How can a small protein grip a surface where glycine, alanine and valine lie among long, charged lysine and arginine side chains? That is the problem posed by this site on a putative acetyltransferase from Actinomycetes, formed mainly by a helix, the loop after it and a nearby strand. The binder is a 79-residue minibinder.

Target sequence: MLAASDVTIRPLAVDDEAEAQAAHKALAADGFSFLLEQVEGQSWHDYVQRLAEIERGERLAPGRVPAAFLVAEVDGRIAGRVSVRFELNDYLADVGGHIGYGVVPRFRRRGVASALLRRGLHELAARGTERALITCDDDNVASKGVIARAGGVRDARRPRAVRDGEAKLRFFVPAVL

Starting binder: SDSDSIYSDEDLQDIFAKILEQGPSAIDSYKFSDSDLRFLIAMAVVFGKDELARAFLAAYRKLNSPGAYLAVARRFGIN

Co-folded model of the target and the binder:
């Protein structure tokens, strides 16, 4: 089990390309898209700059929301990421949620997911969000454990949502600084 | 921190899955700390397993004062 000080959570950087692509490939086998908002032919430098623009809410495509993209670094390697959506569009309000995270398989069961979720809750609280909507698949025991540790409860009014063939359980988790 | 915890969070997740499969009687086959039980109650709530949440809370009651037991019950909305 990693101590909290052993996990660094930070923005994606220009010199992360090889590690980020490795993480993306590793998680693709699980059906998780690690890198978000990639555009064909875009340089890595421009991609990283685009993520910073999205976080500031600049030049968003219609229907897109401001969001932070943060990576977990463990032993000099990218171990995971969290996407923190500061607003909810219709898709996010149904099944996407405020916070989406994934952990590279070899770094699982070491507290990285909890560290990513905790940082996402901090980012939301800093922007005035009192509770985060977080979703997961019904059979995702690990995510349920992370949500439980963070003080999450099922959405009493809509504990489950189905949208475009995607079915998710819905939870509210207190956002804390 | 939870200095009296016997199990890691990941171990508790695995144990929770076993108890979920076997039923509440399996709770007695483990020696849990107060900290472990608070997490297991939270897990049962997140999983929507009201009966199991009450069973973990009953185990918590055996180890704690009425005040501590009622505070935990109120925190998780368990009657």
């Amino acid at each position: 089990m990693l101590a909290a000080s052993d996990v660094t959570i930070r923005p994606l950087a220009v010199d992360d390309e090889a590690e980020a692509q490795a993480a993306h490939k590793a998680l693709a086998a699980d059906g998780f898209s690690f890198l978000l908002e990639q555009v064909e032919g875009q340089s890595w430098h421009d991609y990283v700059q685009r993520l910073a623009e999205i976080e500031r809410g600049e030049r968003l495509a219609p229907g897109r929301v401001p969001a932070a993209f943060l990576v977990a670094e463990v032993d000099g390697r990218i171990a995971g990421r969290v996407s923190v959506r500061f607003e909810l569009n219709d898709y996010l309000a149904d099944v996407g949620g405020h916070i989406g995270y994934g952990v590279v398989p070899r770094f699982r069961r070491r507290g990285v997911a909890s560290a990513l979720l905790r940082r996402g809750l901090h980012e939301l609280a800093a922007r005035g969000t009192e509770r985060a909507l977080i979703t997961c698949d019904d059979d995702n025991v690990a995510s349920k454990g992370v949500i439980a540790r963070a003080g999450g409860v099922r959405d009493a009014r809509r504990p489950r949502a189905v949208r475009d063939g995607e079915a998710k359980l819905r939870f509210f988790v207190p956002a804390v600084l | 921190s939870d200095s009296d915890s016997i199990y890691s969070d990941e171990d508790l997740q695995d144990i929770f899955a076993k108890i979920l499969e076997q039923g509440p009687s399996a709770i007695d086959s483990y020696k849990f700390s107060d900290s472990d039980l608070r997490f297991l109650i939270a897990m049962a709530v997140v999983f929507g397993k009201d009966e199991l949440a009450r069973a973990f809370l009953a185990a918590y009651r055996k180890l704690n004062s009425p005040g501590a037991y009622l505070a935990v019950a109120r925190r998780f909305g368990i009657n």

All structures here, and all verdicts on whether binding grows, fades or holds steady, come from computation and not from measurement. Each candidate is made from the incumbent, the best design so far, and compared with it.

At the start, binder helix 3 lays F39, A42, M43, V46 and F47 against the target helix spanning V141 to R149. From binder helix 1, D9 and D14 form salt bridges with target R149 and R109, respectively.

What does V46T, in binder helix 3, do to the starting design?

Prediction: It is expected to hurt badly. Binder V46 nestles against target K144, A148 and F171, whereas the threonine candidate cannot be placed on the target with confidence. Threonine has nearly the shape of valine but trades a methyl for a hydroxyl, so the likely cost is burying a polar group among nonpolar atoms. The start remains the incumbent.

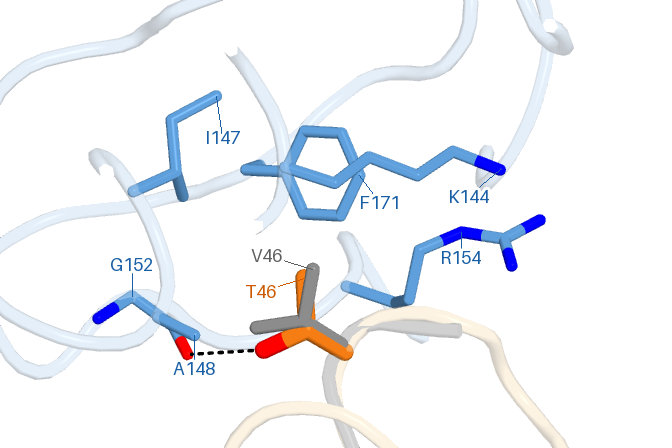
V46T beside target K144, A148 and F171, with the old side chain in gray, the new one in orange and target residues in blue. Each close-up shows one of several predicted models, with close polar atoms joined by dashes; the text counts only contacts that most of the models share.

How does F39L/V45M/V46K, all in helix 3, fare?

Prediction: Predicted binding is far weaker. In the incumbent, F39 rests on target G145, A148 and R149, V45 grazes target R154, and V46 sits against target K144, A148 and F171. The candidate has no reliable bound arrangement. A lysine forced beside target K144 is a plausible culprit, but the three effects cannot be separated, and none of the substitutions is kept.

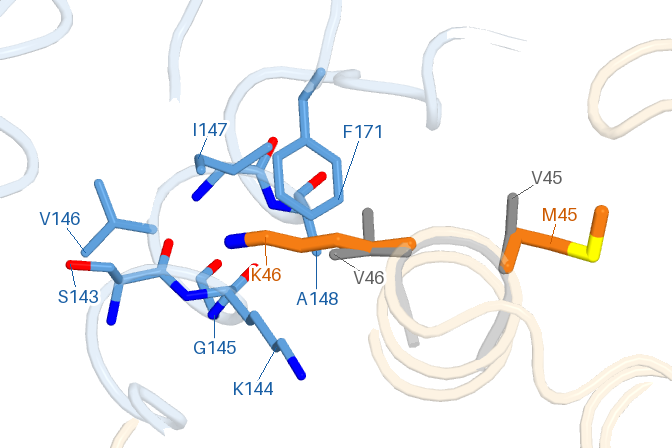
V46K and V45M, overlaid on the earlier design's pose, near target K144, A148 and F171.

What follows from F39E alone?

Prediction: Binding is expected to suffer greatly. The ring's contacts with target G145, A148 and R149 give way to a complex too uncertain to interpret. Glutamate could in principle pair with the arginine, but this position apparently needs a broad nonpolar face more than a complementary charge. Binder F39 stays.

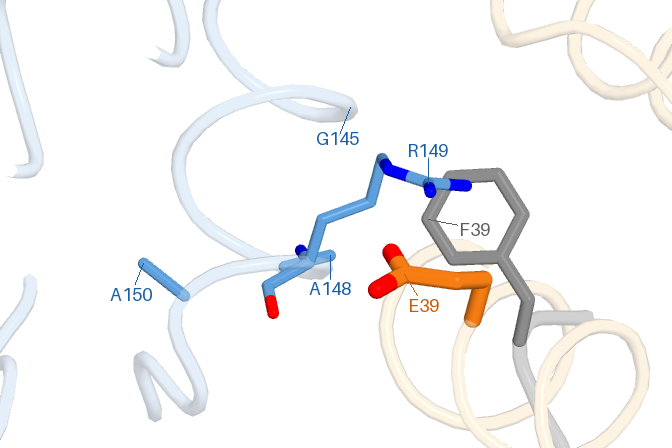
F39E with target G145, A148 and R149.

What about F47H, at the end of helix 3?

Prediction: This substitution is expected to hurt. Phenylalanine touches target V141 and K144, while histidine reaches only K144. Binder Q13 and F39 also lose touch with target G145. The smaller, more polar ring probably covers this end of the site less well, and F47 is retained.

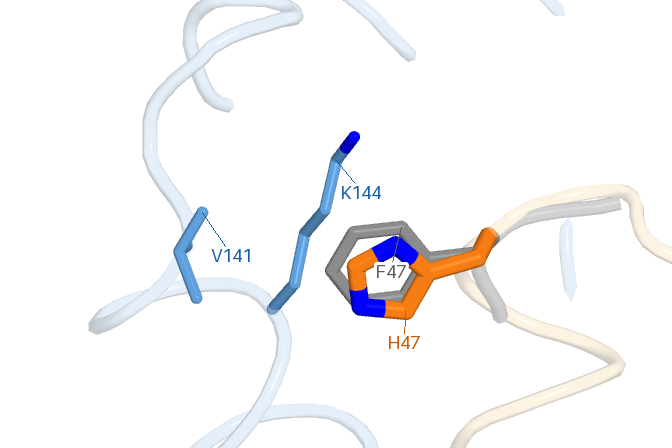
F47H with target V141 and K144.

How does the design respond to S1N, at its N-terminus?

Prediction: Predicted binding is essentially unchanged. Neither serine nor asparagine makes lasting contact with the target from this loop, so the incumbent stands.

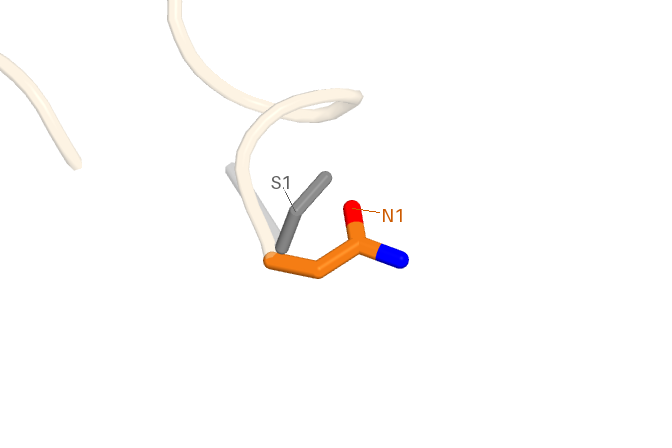
S1N, with no target residue close enough to be drawn.

What is the effect of M43L, in helix 3?

Prediction: Predicted binding is stronger. Methionine lies on target G145 and A148, and leucine on A148 alone. Elsewhere, binder E10 gains a salt bridge with target R109 and binder V45 meets target V153, while binder Q13 and F39 leave target G145. The shorter, branched side chain may let the binder settle toward the target loop while keeping A148 covered. M43L joins the incumbent.

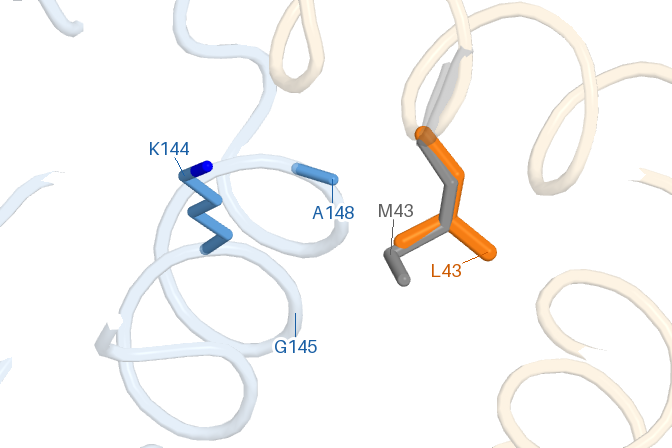
M43L with target K144, G145 and A148.

Where does F39V lead?

Prediction: It leads to much weaker predicted binding. The incumbent's F39 covers target A148 and R149, and with valine no trustworthy placement emerges. Since valine is also nonpolar, hydrophobicity alone seems insufficient, and the reach or flatness of the ring probably matters. The candidate is dropped.

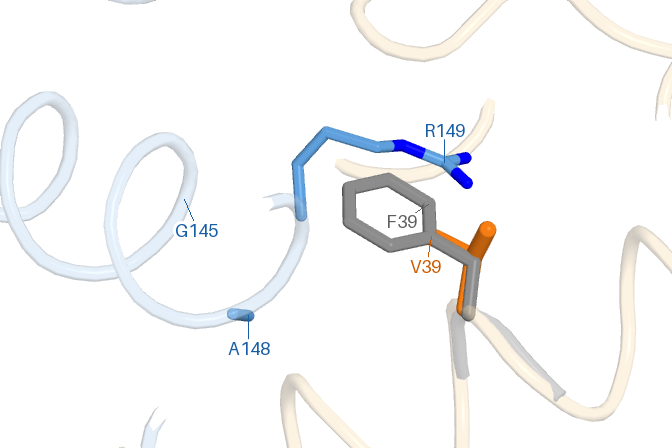
F39V, overlaid on the earlier design's pose, with target G145, A148 and R149.

What happens with V45H, in helix 3?

Prediction: It is expected to help a great deal. Valine touches only target V153. Histidine keeps that contact, lies against target R154 and hydrogen-bonds to its backbone. Loops often leave backbone groups free to pair, and a ring with polar nitrogens can both pack and bond there, which likely explains the gain. This candidate becomes the incumbent.

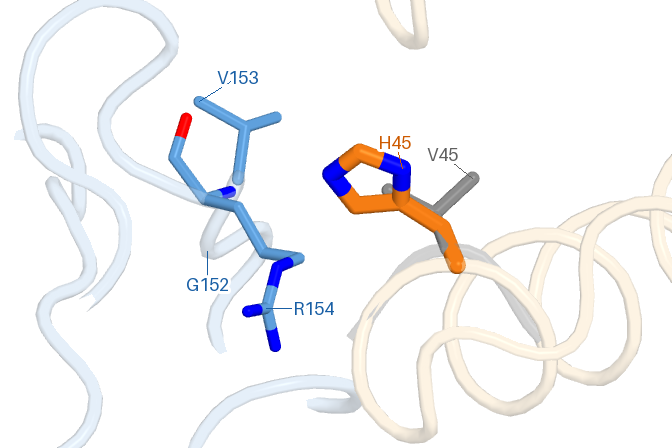
V45H with target G152, V153 and R154.

How does E10D/R75H/F76Y, spanning helices 1 and 5, compare?

Prediction: Predicted binding comes out stronger. Binder D10 keeps the salt bridge to target R109 but loses the packing that glutamate supplies. Binder H75, like the arginine it replaces, hydrogen-bonds to the backbone of target G151 and touches target V153, and binder Y76 rests on V153 as phenylalanine does. Such similar contacts do not explain the gain, and no single substitution can claim it. All three are carried forward.

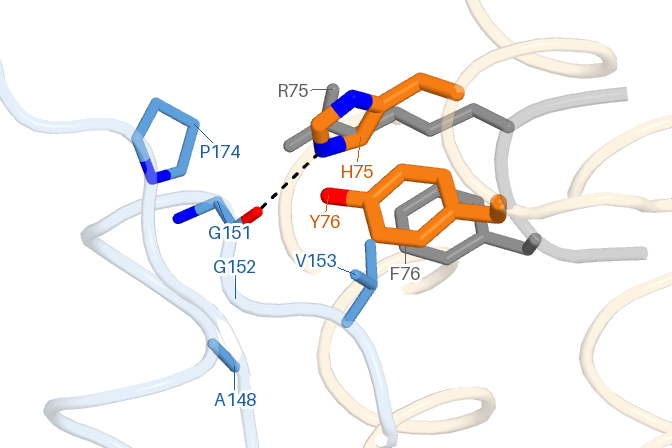
R75H and F76Y with target G151, V153 and P174.

What comes of D14N/F47Y/G48S, in helix 1, helix 3 and the following loop?

Prediction: Binding is expected to stay about level. Binder position 14 by now has no stable target contact with either side chain. Binder Y47 keeps target K144 but loses V141, while S48 leans on target R154, which glycine only brushes. The changes may each be minor or may offset one another, and they are not adopted.

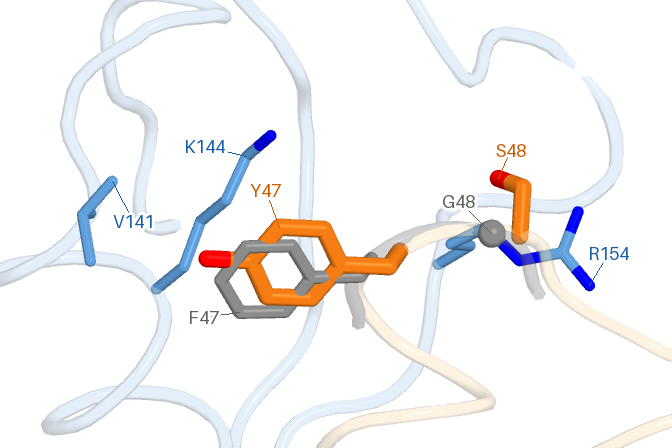
F47Y and G48S with target V141, K144 and R154.

How does A42Q, in helix 3, affect the design?

Prediction: Predicted binding is far weaker. Alanine touches target A148. Glutamine does too, and adds contact with target G151 and a hydrogen bond to the backbone of target G152, but binder H75 loses its bond to the G151 backbone. The longer side chain seems to crowd a close-fitting spot, so added contacts need not mean a better interface. Alanine stays.

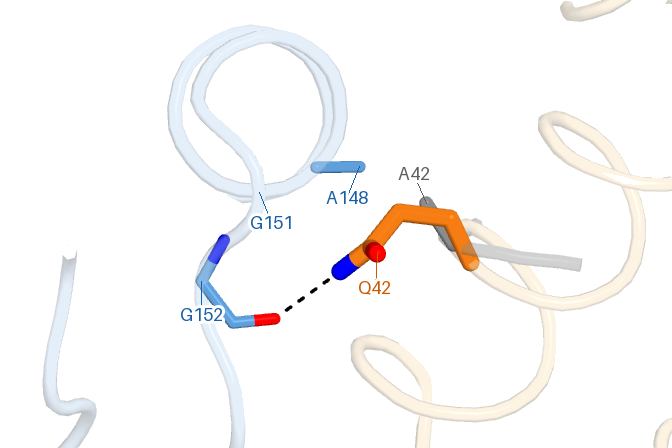
A42Q with target A148, G151 and G152.

What does the charge reversal D28K, in helix 2, bring?

Prediction: It is expected neither to help nor to hurt. Neither side chain engages the target steadily, which probably explains why the sign of the charge matters so little. The incumbent is unchanged.

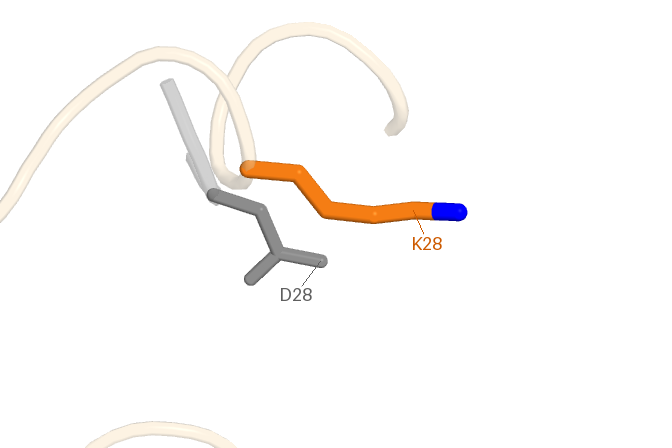
D28K, with no target residue near enough to appear.

And S5P, in the binder's N-terminal loop?

Prediction: Predicted binding remains much the same. Proline restricts the backbone, but like serine it has no persistent target contact here. The substitution is left behind.

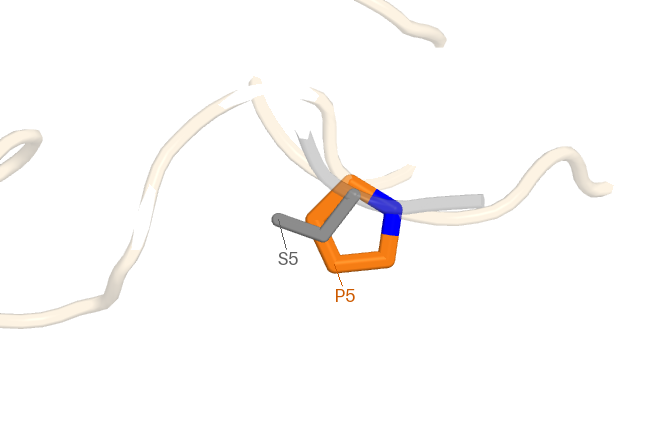
S5P, with no target residue within drawing range.

How does D10E/F39R/A42I, in helices 1 and 3, turn out?

Prediction: The combination is expected to hurt severely. At binder position 10, the salt bridge to target R109 dwindles to a glancing touch. Binder R39 gives up the ring's hold on target A148 and R149, while I42 still meets A148. Binder D9 gains packing against target R149, but H75 loses its bond to target G151. Losing the ring and enlarging position 42 both echo earlier setbacks, though their shares are unknown. The incumbent stands.

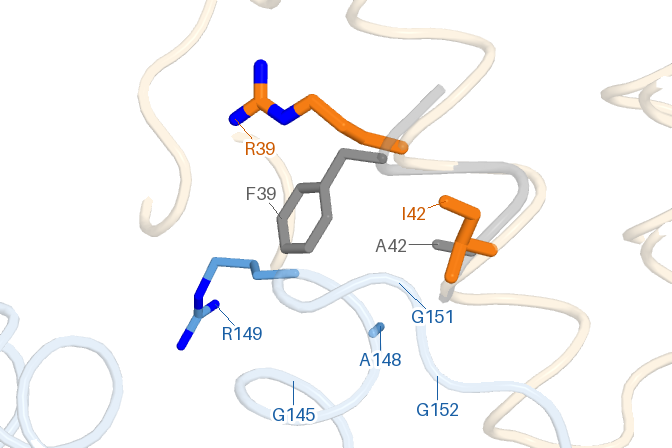
F39R and A42I with target A148, R149 and G151.

What results from D10G, in helix 1?

Prediction: There is no appreciable change in predicted binding. The salt bridge with target R109 disappears, and glycine makes no steady contact in its place. That ion pair probably contributes little, as is common where water competes for both charges. Binder D10 remains.

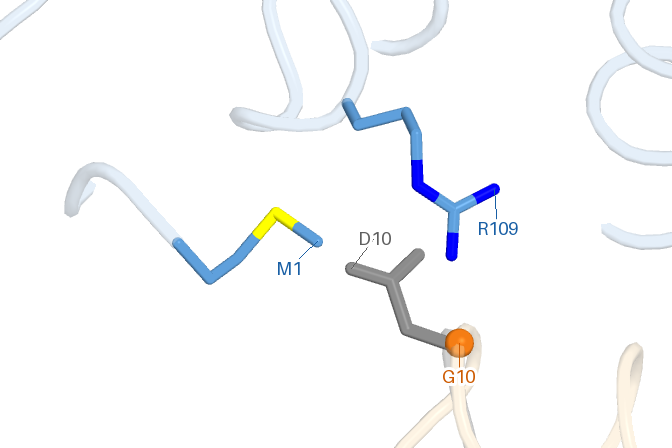
D10G with target M1 and R109.

What does A42D do in helix 3?

Prediction: It makes predicted binding much weaker. Aspartate still touches target A148, and binder D10 gains packing on target R109. However, binder H45 no longer lies against target R154, H75 loses its bond to target G151, and Y76 parts from target V153. Burying a charge may add to the cost, but every larger residue tried at position 42 comes with loss of the H75 bond, which suggests a shortage of room. The candidate is set aside.

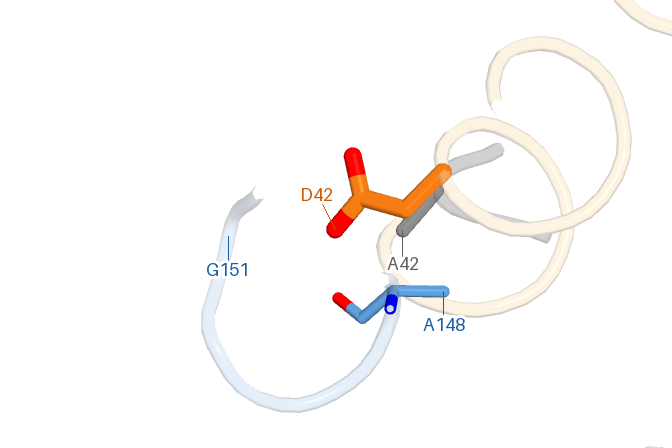
A42D with target A148 and G151.

The best design overall is the incumbent carrying E10D/M43L/V45H/R75H/F76Y. Its predicted binding is far stronger than that of the start, and its interface is modelled with confidence.

Final binder: SDSDSIYSDDDLQDIFAKILEQGPSAIDSYKFSDSDLRFLIALAHVFGKDELARAFLAAYRKLNSPGAYLAVARHYGIN

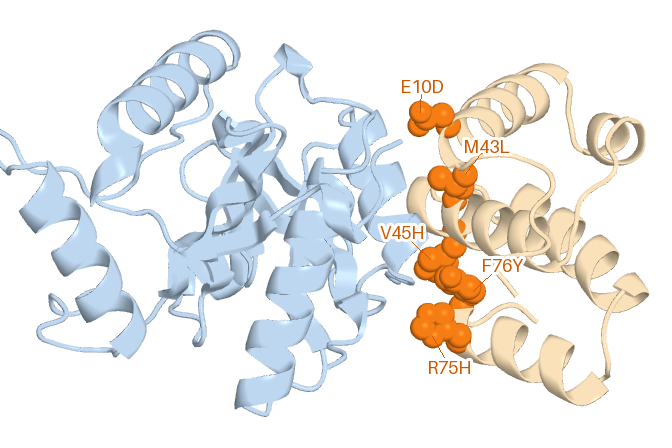
The whole final complex, with the target in pale blue, the binder in pale orange and side chains that differ from the start as orange spheres.

For this target, the predictions favor a nonpolar binder face fitted around target A148: a large aromatic ring at binder position 39, a small alanine at 42, leucine over methionine at 43, and valine at 46. At 47 they prefer phenylalanine to histidine, with tyrosine tolerated in one combination. Along the target loop from G151 to R154, they favor rings that pack and bond to the backbone, most clearly binder H45. Binder H75 and Y76 also lie on that loop, though their benefit is seen only together with E10D. Binder D9 and D10 pair with target R149 and R109, but the first is untested and the second appears dispensable.

The changes to avoid, by these predictions, are shrinking or charging binder position 39, enlarging 42, and putting a polar side chain at 46.